User: What is the target?

Reply: It is a UspA domain-containing protein from unclassified Betaproteobacteria, possibly just one domain of the full protein.

User: Where is the site? The binder is a 67-residue minibinder, and these are the sequences.

Target: MLRILVPIDGSEHALVAVQEVIQLAAKLAQPAEVLLLNVQHPVPAKFLLLGKGTPSDKRELEAPLREAGEETLQPARDLLERAKITHACHVELGHPAETIAKFARTFHCEMIVMATRGLNAGAGLLLGSVATKVVHLAEIPVLLVR

Starting binder: SKLKAMLEKKLKRMLDNFFAAVAEYKELIANASGEERERLKKEAKRVLQKKVADFFAVHAEIEAADQ

Here is the predicted structure of the unmutated complex.
Amino acid sequence: MLRILVPIDGSEHALVAVQEVIQLAAKLAQPAEVLLLNVQHPVPAKFLLLGKGTPSDKRELEAPLREAGEETLQPARDLLERAKITHACHVELGHPAETIAKFARTFHCEMIVMATRGLNAGAGLLLGSVATKVVHLAEIPVLLVR
Amino acid sequence: SKLKAMLEKKLKRMLDNFFAAVAEYKELIANASGEERERLKKEAKRVLQKKVADFFAVHAEIEAADQ
Repeated sequence: MLRILVPIDGSEHALVAVQEVIQLAAKLAQPAEVLLLNVQHPVPAKFLLLGKGTPSDKRELEAPLREAGEETLQPARDLLERAKITHACHVELGHPAETIAKFARTFHCEMIVMATRGLNAGAGLLLGSVATKVVHLAEIPVLLVR
Repeated sequence: SKLKAMLEKKLKRMLDNFFAAVAEYKELIANASGEERERLKKEAKRVLQKKVADFFAVHAEIEAADQ
């Protein structure tokens, strides 16, 4: 089974990447599994120092982030469900590019498919900062979608 | 700097308010049932997500002040 990682940041560009993966999966000779990944901000250590600093405090701060990540993934999940593509959803806390590259290794992904730009779309032909870093960090092919 | 100290004091108040809101919603939800309980859960998600987003906005100001 071909395992394809698709990072989702809530932008319309990320949904275009999902649509391209659906078209790619329909043409593959072997079945594909799509892993959707949203990366939420890490909780800075200083937030825990300013609070009570308990493990419960950390979990309570992280819960809204994890819920926001699941909500961000829902439109992409809906597209894959409608297309009947095998998939799983993940929310991780961390820095985006590093987390994407680490996740790809940990889950033995064979390809990353991602948008060239995210929420903060810049001038025409430039790659977004996350996409640029993922290309440098990844040990597997990265397909960039416009 | 005085700006950074003010922002850190603001962040502390925001964190205290966040944890107070968590405790309040847990109590309200525990004492509710049916549609009211589901309404409170939905409200809590929206409110707590906004409070966390506001933290990160202030945190970004603190990081910029360190530049």

Reply: The site spans the target's helical residues K46, F47, L50, D57, E60, L61, P64, L65, E67, A68 and E71, plus loop residues H41, P42, P44, G51 and K52. All structures and outcomes here come from computed predictions, not measurements. Each design is compared with the reference, the best binder so far. That is initially the starting sequence, which has no reliable placement on the target.

User: The first edit is F19H, in the binder's first helix, where no contacts can be assigned yet. What does it do to the strength of the complex?

Reply: It is predicted to weaken it. The binder still has no dependable pose, so contacts cannot explain the loss.

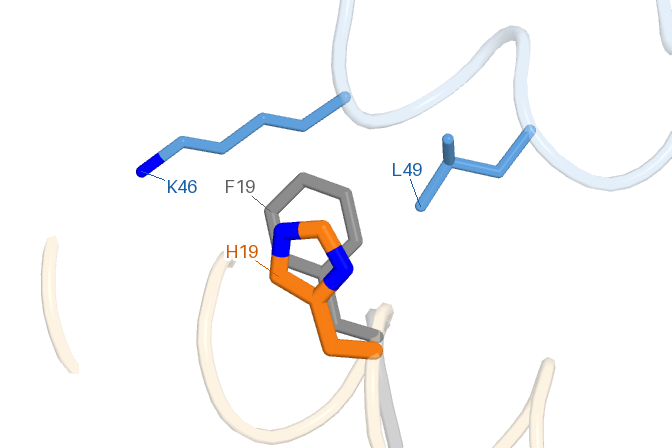
F19H near target K46 and L49, with the old binder laid onto the new pose, the old side chain gray, the new one orange and target residues blue. The close-ups each come from a single predicted structure, whose polar contacts are dashed; the discussion ignores those that don't recur across predictions.

User: Suppose someone swapped in F55W, in the second helix, also without known partners. Would that be an upgrade for binding?

Reply: No, a predicted downgrade. Tryptophan adds bulk, but with the placement still uncertain, there is no clash to point to.

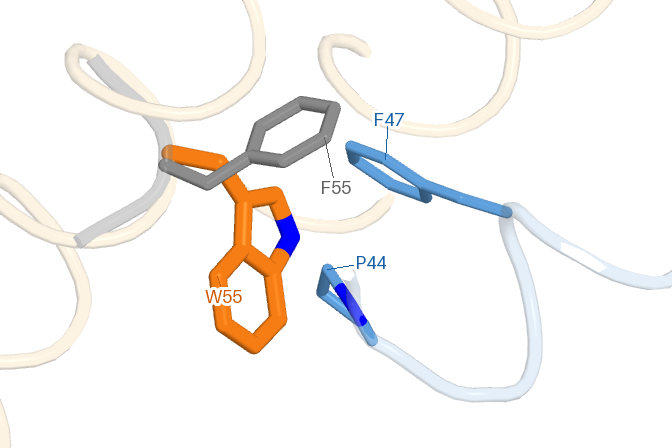
F55W near target P44 and F47, with the old binder laid onto the new pose.

User: What's the verdict on F55Y, at the same position?

Reply: Unfavourable, with weaker predicted binding and again no settled pose. Neither enlarging this ring nor giving it a hydroxyl helps.

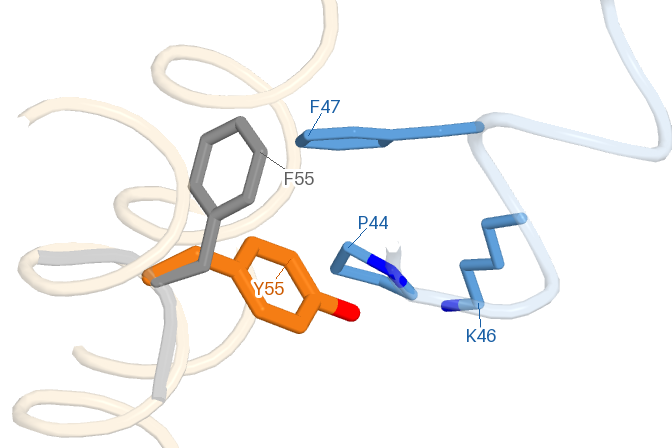
F55Y near target P44, K46 and F47, with the old binder laid onto the new pose.

User: Q49 is in the second helix too, its contacts likewise unknown. What does Q49R do to the complex?

Reply: It greatly strengthens the predicted complex, and this design becomes the reference. The binder now has a defined pose, with R49 lying against the target's A68 and forming a salt bridge with E71. Arginine probably suits this acidic end of the site because it pairs a long hydrocarbon stem with a positive tip.

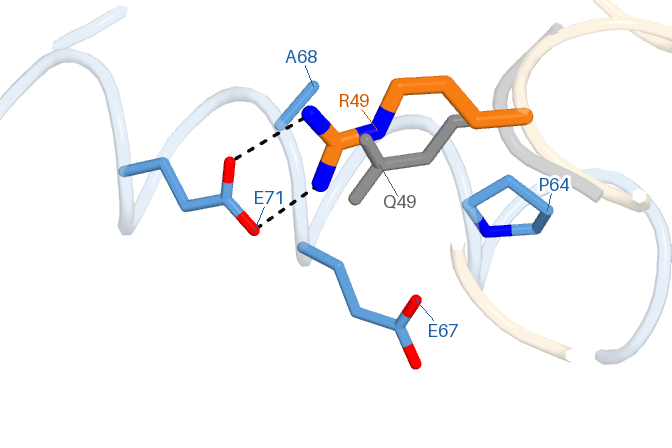
Q49R with target P64, E67, A68 and E71.

User: In that pose, binder F18 rests on the target's E60, L61 and P64. Would F18V be an upgrade?

Reply: No, a large predicted downgrade, and the pose becomes uncertain. Valine is probably too short to cover that stretch of target helix, and it is also a poorer helix former.

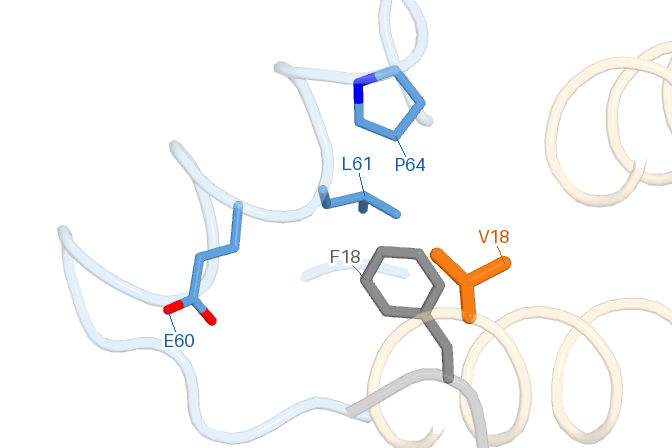
F18V with target E60, L61 and P64.

User: What's the verdict on R49Q/H59D? R49 meets the target's A68 and E71, while H59 sits against its P44, K46 and F47.

Reply: Very unfavourable in the prediction, with no reliable pose left. Restoring glutamine undoes the earlier gain, which could account for the loss by itself, so H59D cannot be judged separately.

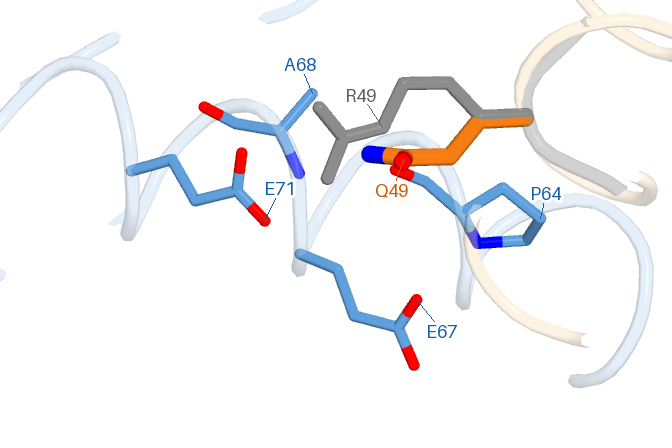
R49Q near target P64, E67, A68 and E71, with the variant laid onto the earlier pose.

User: F18 covers the target's E60, L61 and P64, and its neighbour F19 touches the target's D57 and L61. What does F18M/F19H do?

Reply: It sharply weakens predicted binding and unsettles the pose. Both phenyl rings around the target's L61 go at once, one for a flexible chain and one for a more polar ring. Lost hydrophobic cover is plausible, though the blame cannot be divided.

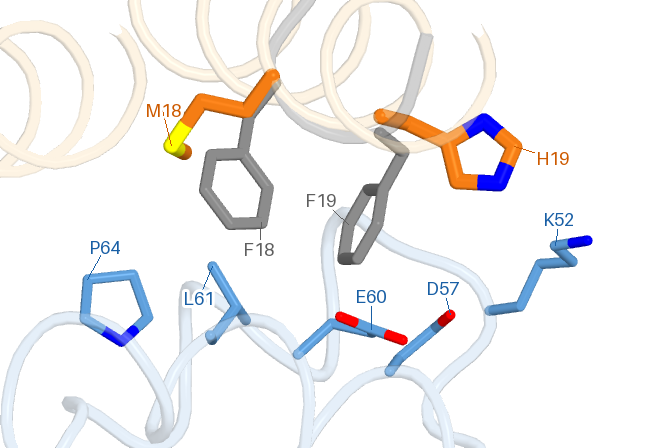
F18M/F19H near target K52, D57, E60, L61 and P64, with the variant laid onto the earlier pose.

User: Suppose someone swapped in L11D/F19I. L11 lies against the target's F47 and L50, and F19 against its D57 and L61. An upgrade?

Reply: No, a steep predicted downgrade, without a trustworthy pose. Aspartate would put a charge against greasy side chains, and isoleucine has less reach than phenylalanine. Either could be responsible.

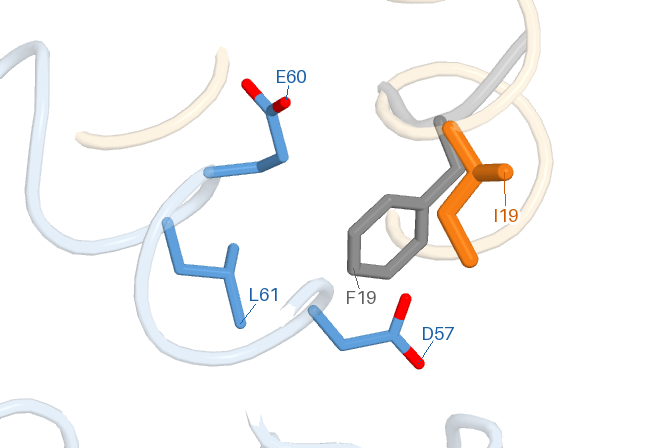
F19I near target D57, E60 and L61, with the variant laid onto the earlier pose.

User: What's the verdict on K45Y/V52W? Binder K45 leans on the target's E67, and binder V52 on its P64 and L65.

Reply: Unfavourable, with much weaker predicted binding and no firm placement. Tryptophan may overfill valine's space, and tyrosine removes a positive charge beside a glutamate. This design cannot separate the two.

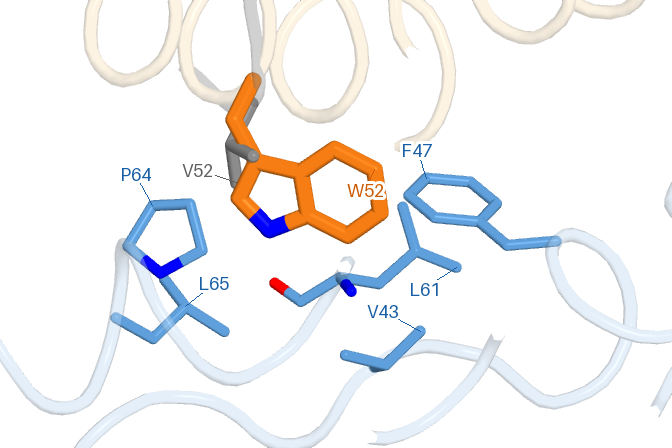
V52W near target V43, F47, L61, P64 and L65, with the variant laid onto the earlier pose.

User: Back to F19, beside the target's D57 and L61. What does F19Y alone do to the complex?

Reply: It weakens the predicted complex greatly, and the pose is lost. Only a hydroxyl is added, so the position seems exacting. That group may be costly to bury or may not fit, but no contacts are available to settle it.

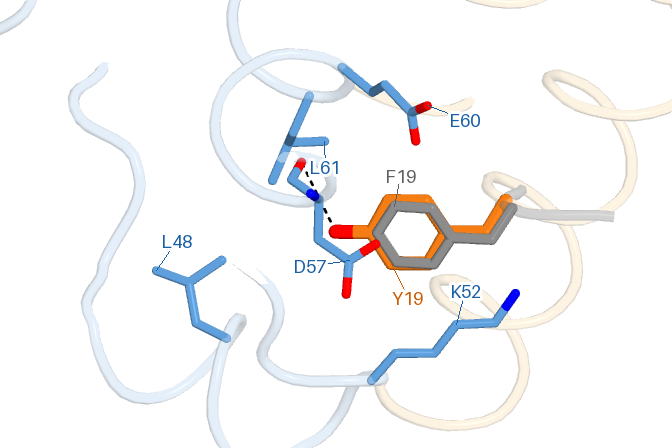
F19Y with target L48, K52, D57, E60 and L61.

User: Would K45Y alone, replacing the lysine against the target's E67, be an upgrade?

Reply: No, a large predicted downgrade, with the placement again uncertain. A flexible, positive side chain probably suits this acidic surface better than a rigid ring. Since this edit is damaging by itself, the earlier pair says little about V52W.

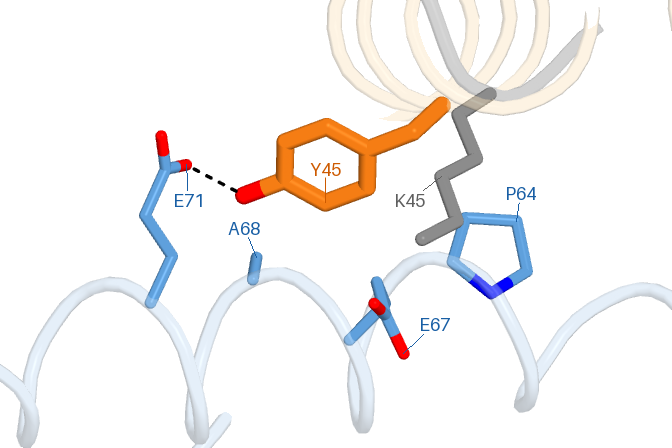
K45Y with target P64, E67, A68 and E71.

User: In the reference, F55 touches the target's F47 and L61. What's the verdict on F55L?

Reply: Very favourable: predicted binding improves greatly, and this becomes the reference, with R49 retained. L55 keeps only the F47 contact, while binder L11 and I62 both gain contact with the target's K46. A smaller hydrophobic residue may let the helices settle more closely, which also fits the poorer results with tryptophan and tyrosine.

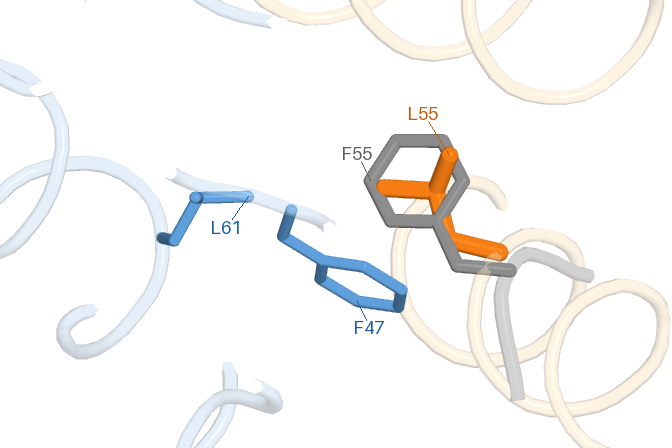
F55L with target F47 and L61.

User: Binder K41 and A65, both in the second helix, have no lasting contact with the target. What does K41E/A65L do?

Reply: Nothing notable to predicted binding, so the reference stays. Neither new residue engages the target, which probably explains the indifference. Binder F56 loses contact with the target's H41, and I62 with its K46, at little apparent cost.

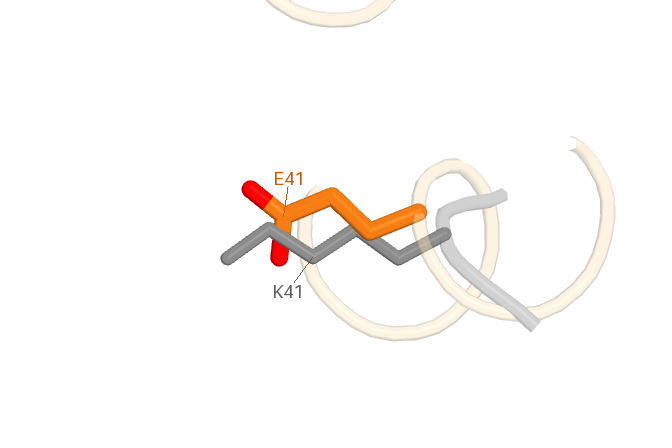
K41E, with no target residue close enough to be drawn.

User: L11 now sits against the target's K46, F47 and L50. Suppose someone swapped in L11W. Would that be an upgrade?

Reply: No, a major predicted downgrade. W11 touches the same residues, but binder F18 parts from the target's P64, and I62 from its K46. The bulky ring seems to lever other parts of the binder out of place.

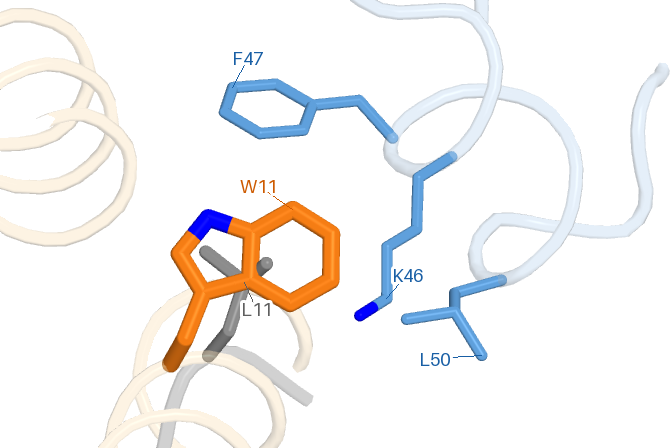
L11W with target K46, F47 and L50.

User: What's the verdict on E8D/F18V? Binder E8 forms a salt bridge with the target's K46, and F18 still spans its E60, L61 and P64.

Reply: Unfavourable, with far weaker predicted binding. D8 keeps the salt bridge, but V18 only grazes the target's L61. Binder L15 picks up L61, while I62 loses K46. The missing ring is the likelier cause, since F18V was damaging alone, though E8D may contribute.

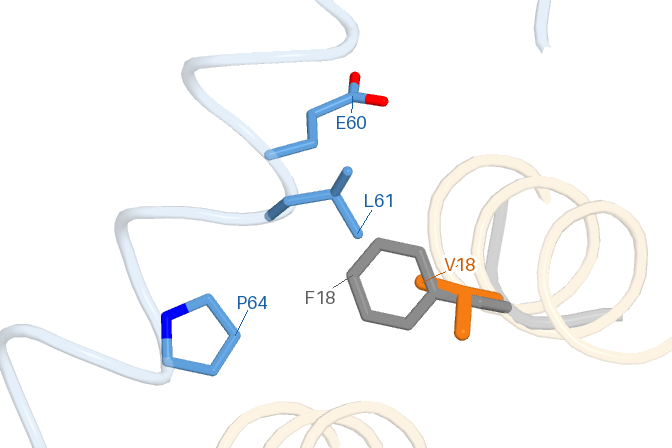
F18V with target E60, L61 and P64.

User: L11 meets the target's K46, F47 and L50, and H59 meets its P44, K46 and F47. What does L11M/H59F do to the complex?

Reply: Nothing notable in the prediction, and neither edit is carried forward. Both replacements keep the same partners, and binder L15 adds contact with the target's L61. They appear to fill similar spaces to the originals, although opposing effects could be cancelling.

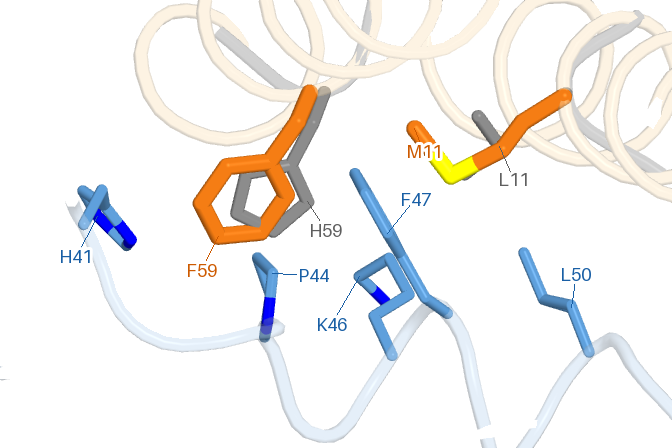
L11M/H59F with target H41, P44, K46, F47 and L50.

User: Suppose someone swapped in L11M/R49I. L11 has those same partners, and R49 lies on the target's A68 and pairs with its E71. An upgrade?

Reply: Yes, a predicted upgrade, and both edits join the reference. M11 keeps leucine's contacts. I49 gives up the salt bridge but lies against the target's P64, E67 and A68. Binder F19 also reaches the target's K52 and E60, and binder L48 reaches P64.

The new packing suggests I49 matters more, though neither edit is isolated. Position 49 evidently does not need a charge. Isoleucine and arginine's stem may both supply nonpolar contact that glutamine provides less well.

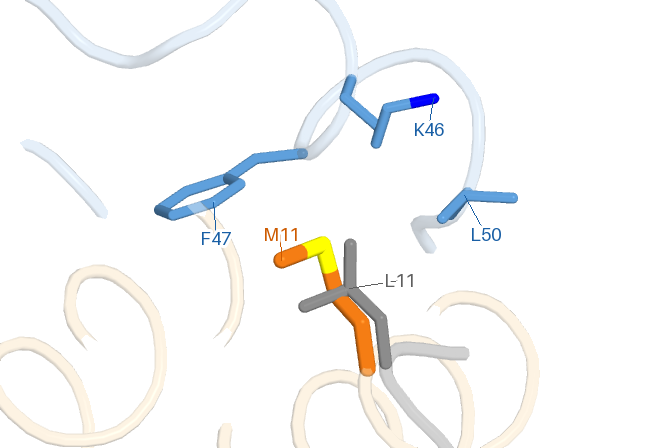
L11M with target K46, F47 and L50.

User: What's the verdict on F18Y/L55K? F18 rests on the target's E60, L61 and P64, and L55 on its F47.

Reply: Very unfavourable, with much weaker predicted binding and no dependable pose. A hydroxyl and a charge both enter largely hydrophobic contacts, and either could be the cause.

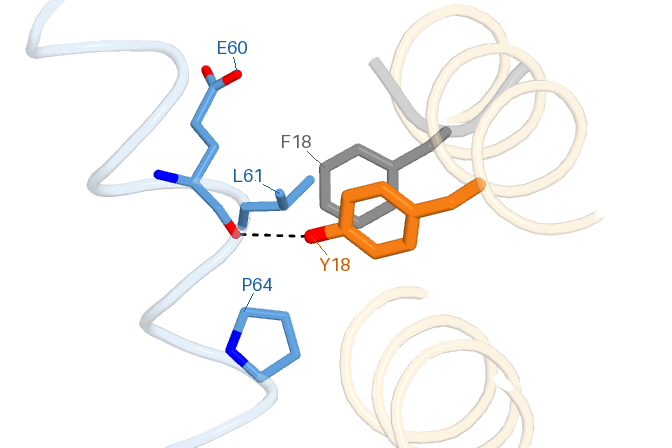
F18Y with target E60, L61 and P64.

User: Which design is best overall?

Reply: The one carrying L11M/Q49I/F55L relative to the start. Its predicted binding is far better, and its interface is modelled with confidence.

Final binder: SKLKAMLEKKMKRMLDNFFAAVAEYKELIANASGEERERLKKEAKRVLIKKVADLFAVHAEIEAADQ

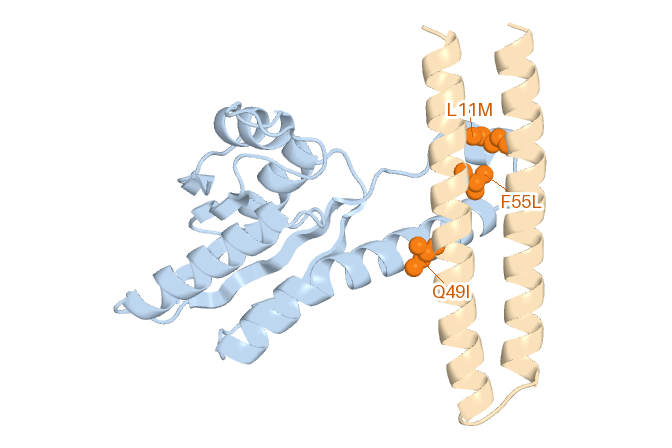
The final complex, with the target pale blue, the binder pale orange and side chains that differ from the start as orange spheres.

User: So what does this target want from a binder?

Reply: The predictions favor a mostly hydrophobic face across both helices, with closely fitted side chains and charges at the edges.

On the first helix, they favor leucine or methionine at 11, alongside L15, against the target's F47 and L50. Phenylalanines at 18 and 19 cover the region around the target's L61. Binder E8 pairs with the target's K46, though binder K4 brings a like charge close to it, and the effect of changing K4 is untested.

On the second helix, they favor lysine at 45 against the target's E67, isoleucine or arginine at 49 over its A68, and leucine at 55 against its F47. Binder L48 and V52 meet the target's P64, F56 lies against its H41, P44, F47 and L65, and I62 touches its K46, though no design isolates their contributions. Position 59 appears to accept histidine or phenylalanine, and binder positions 41 and 65 seem tolerant.

The predictions argue against tryptophan at 11, aromatic rings at 55, valine at 18, histidine or tyrosine at 19, tyrosine at 45 and glutamine at 49. Charges at 11 or 55 also look risky, though they appear only in paired edits.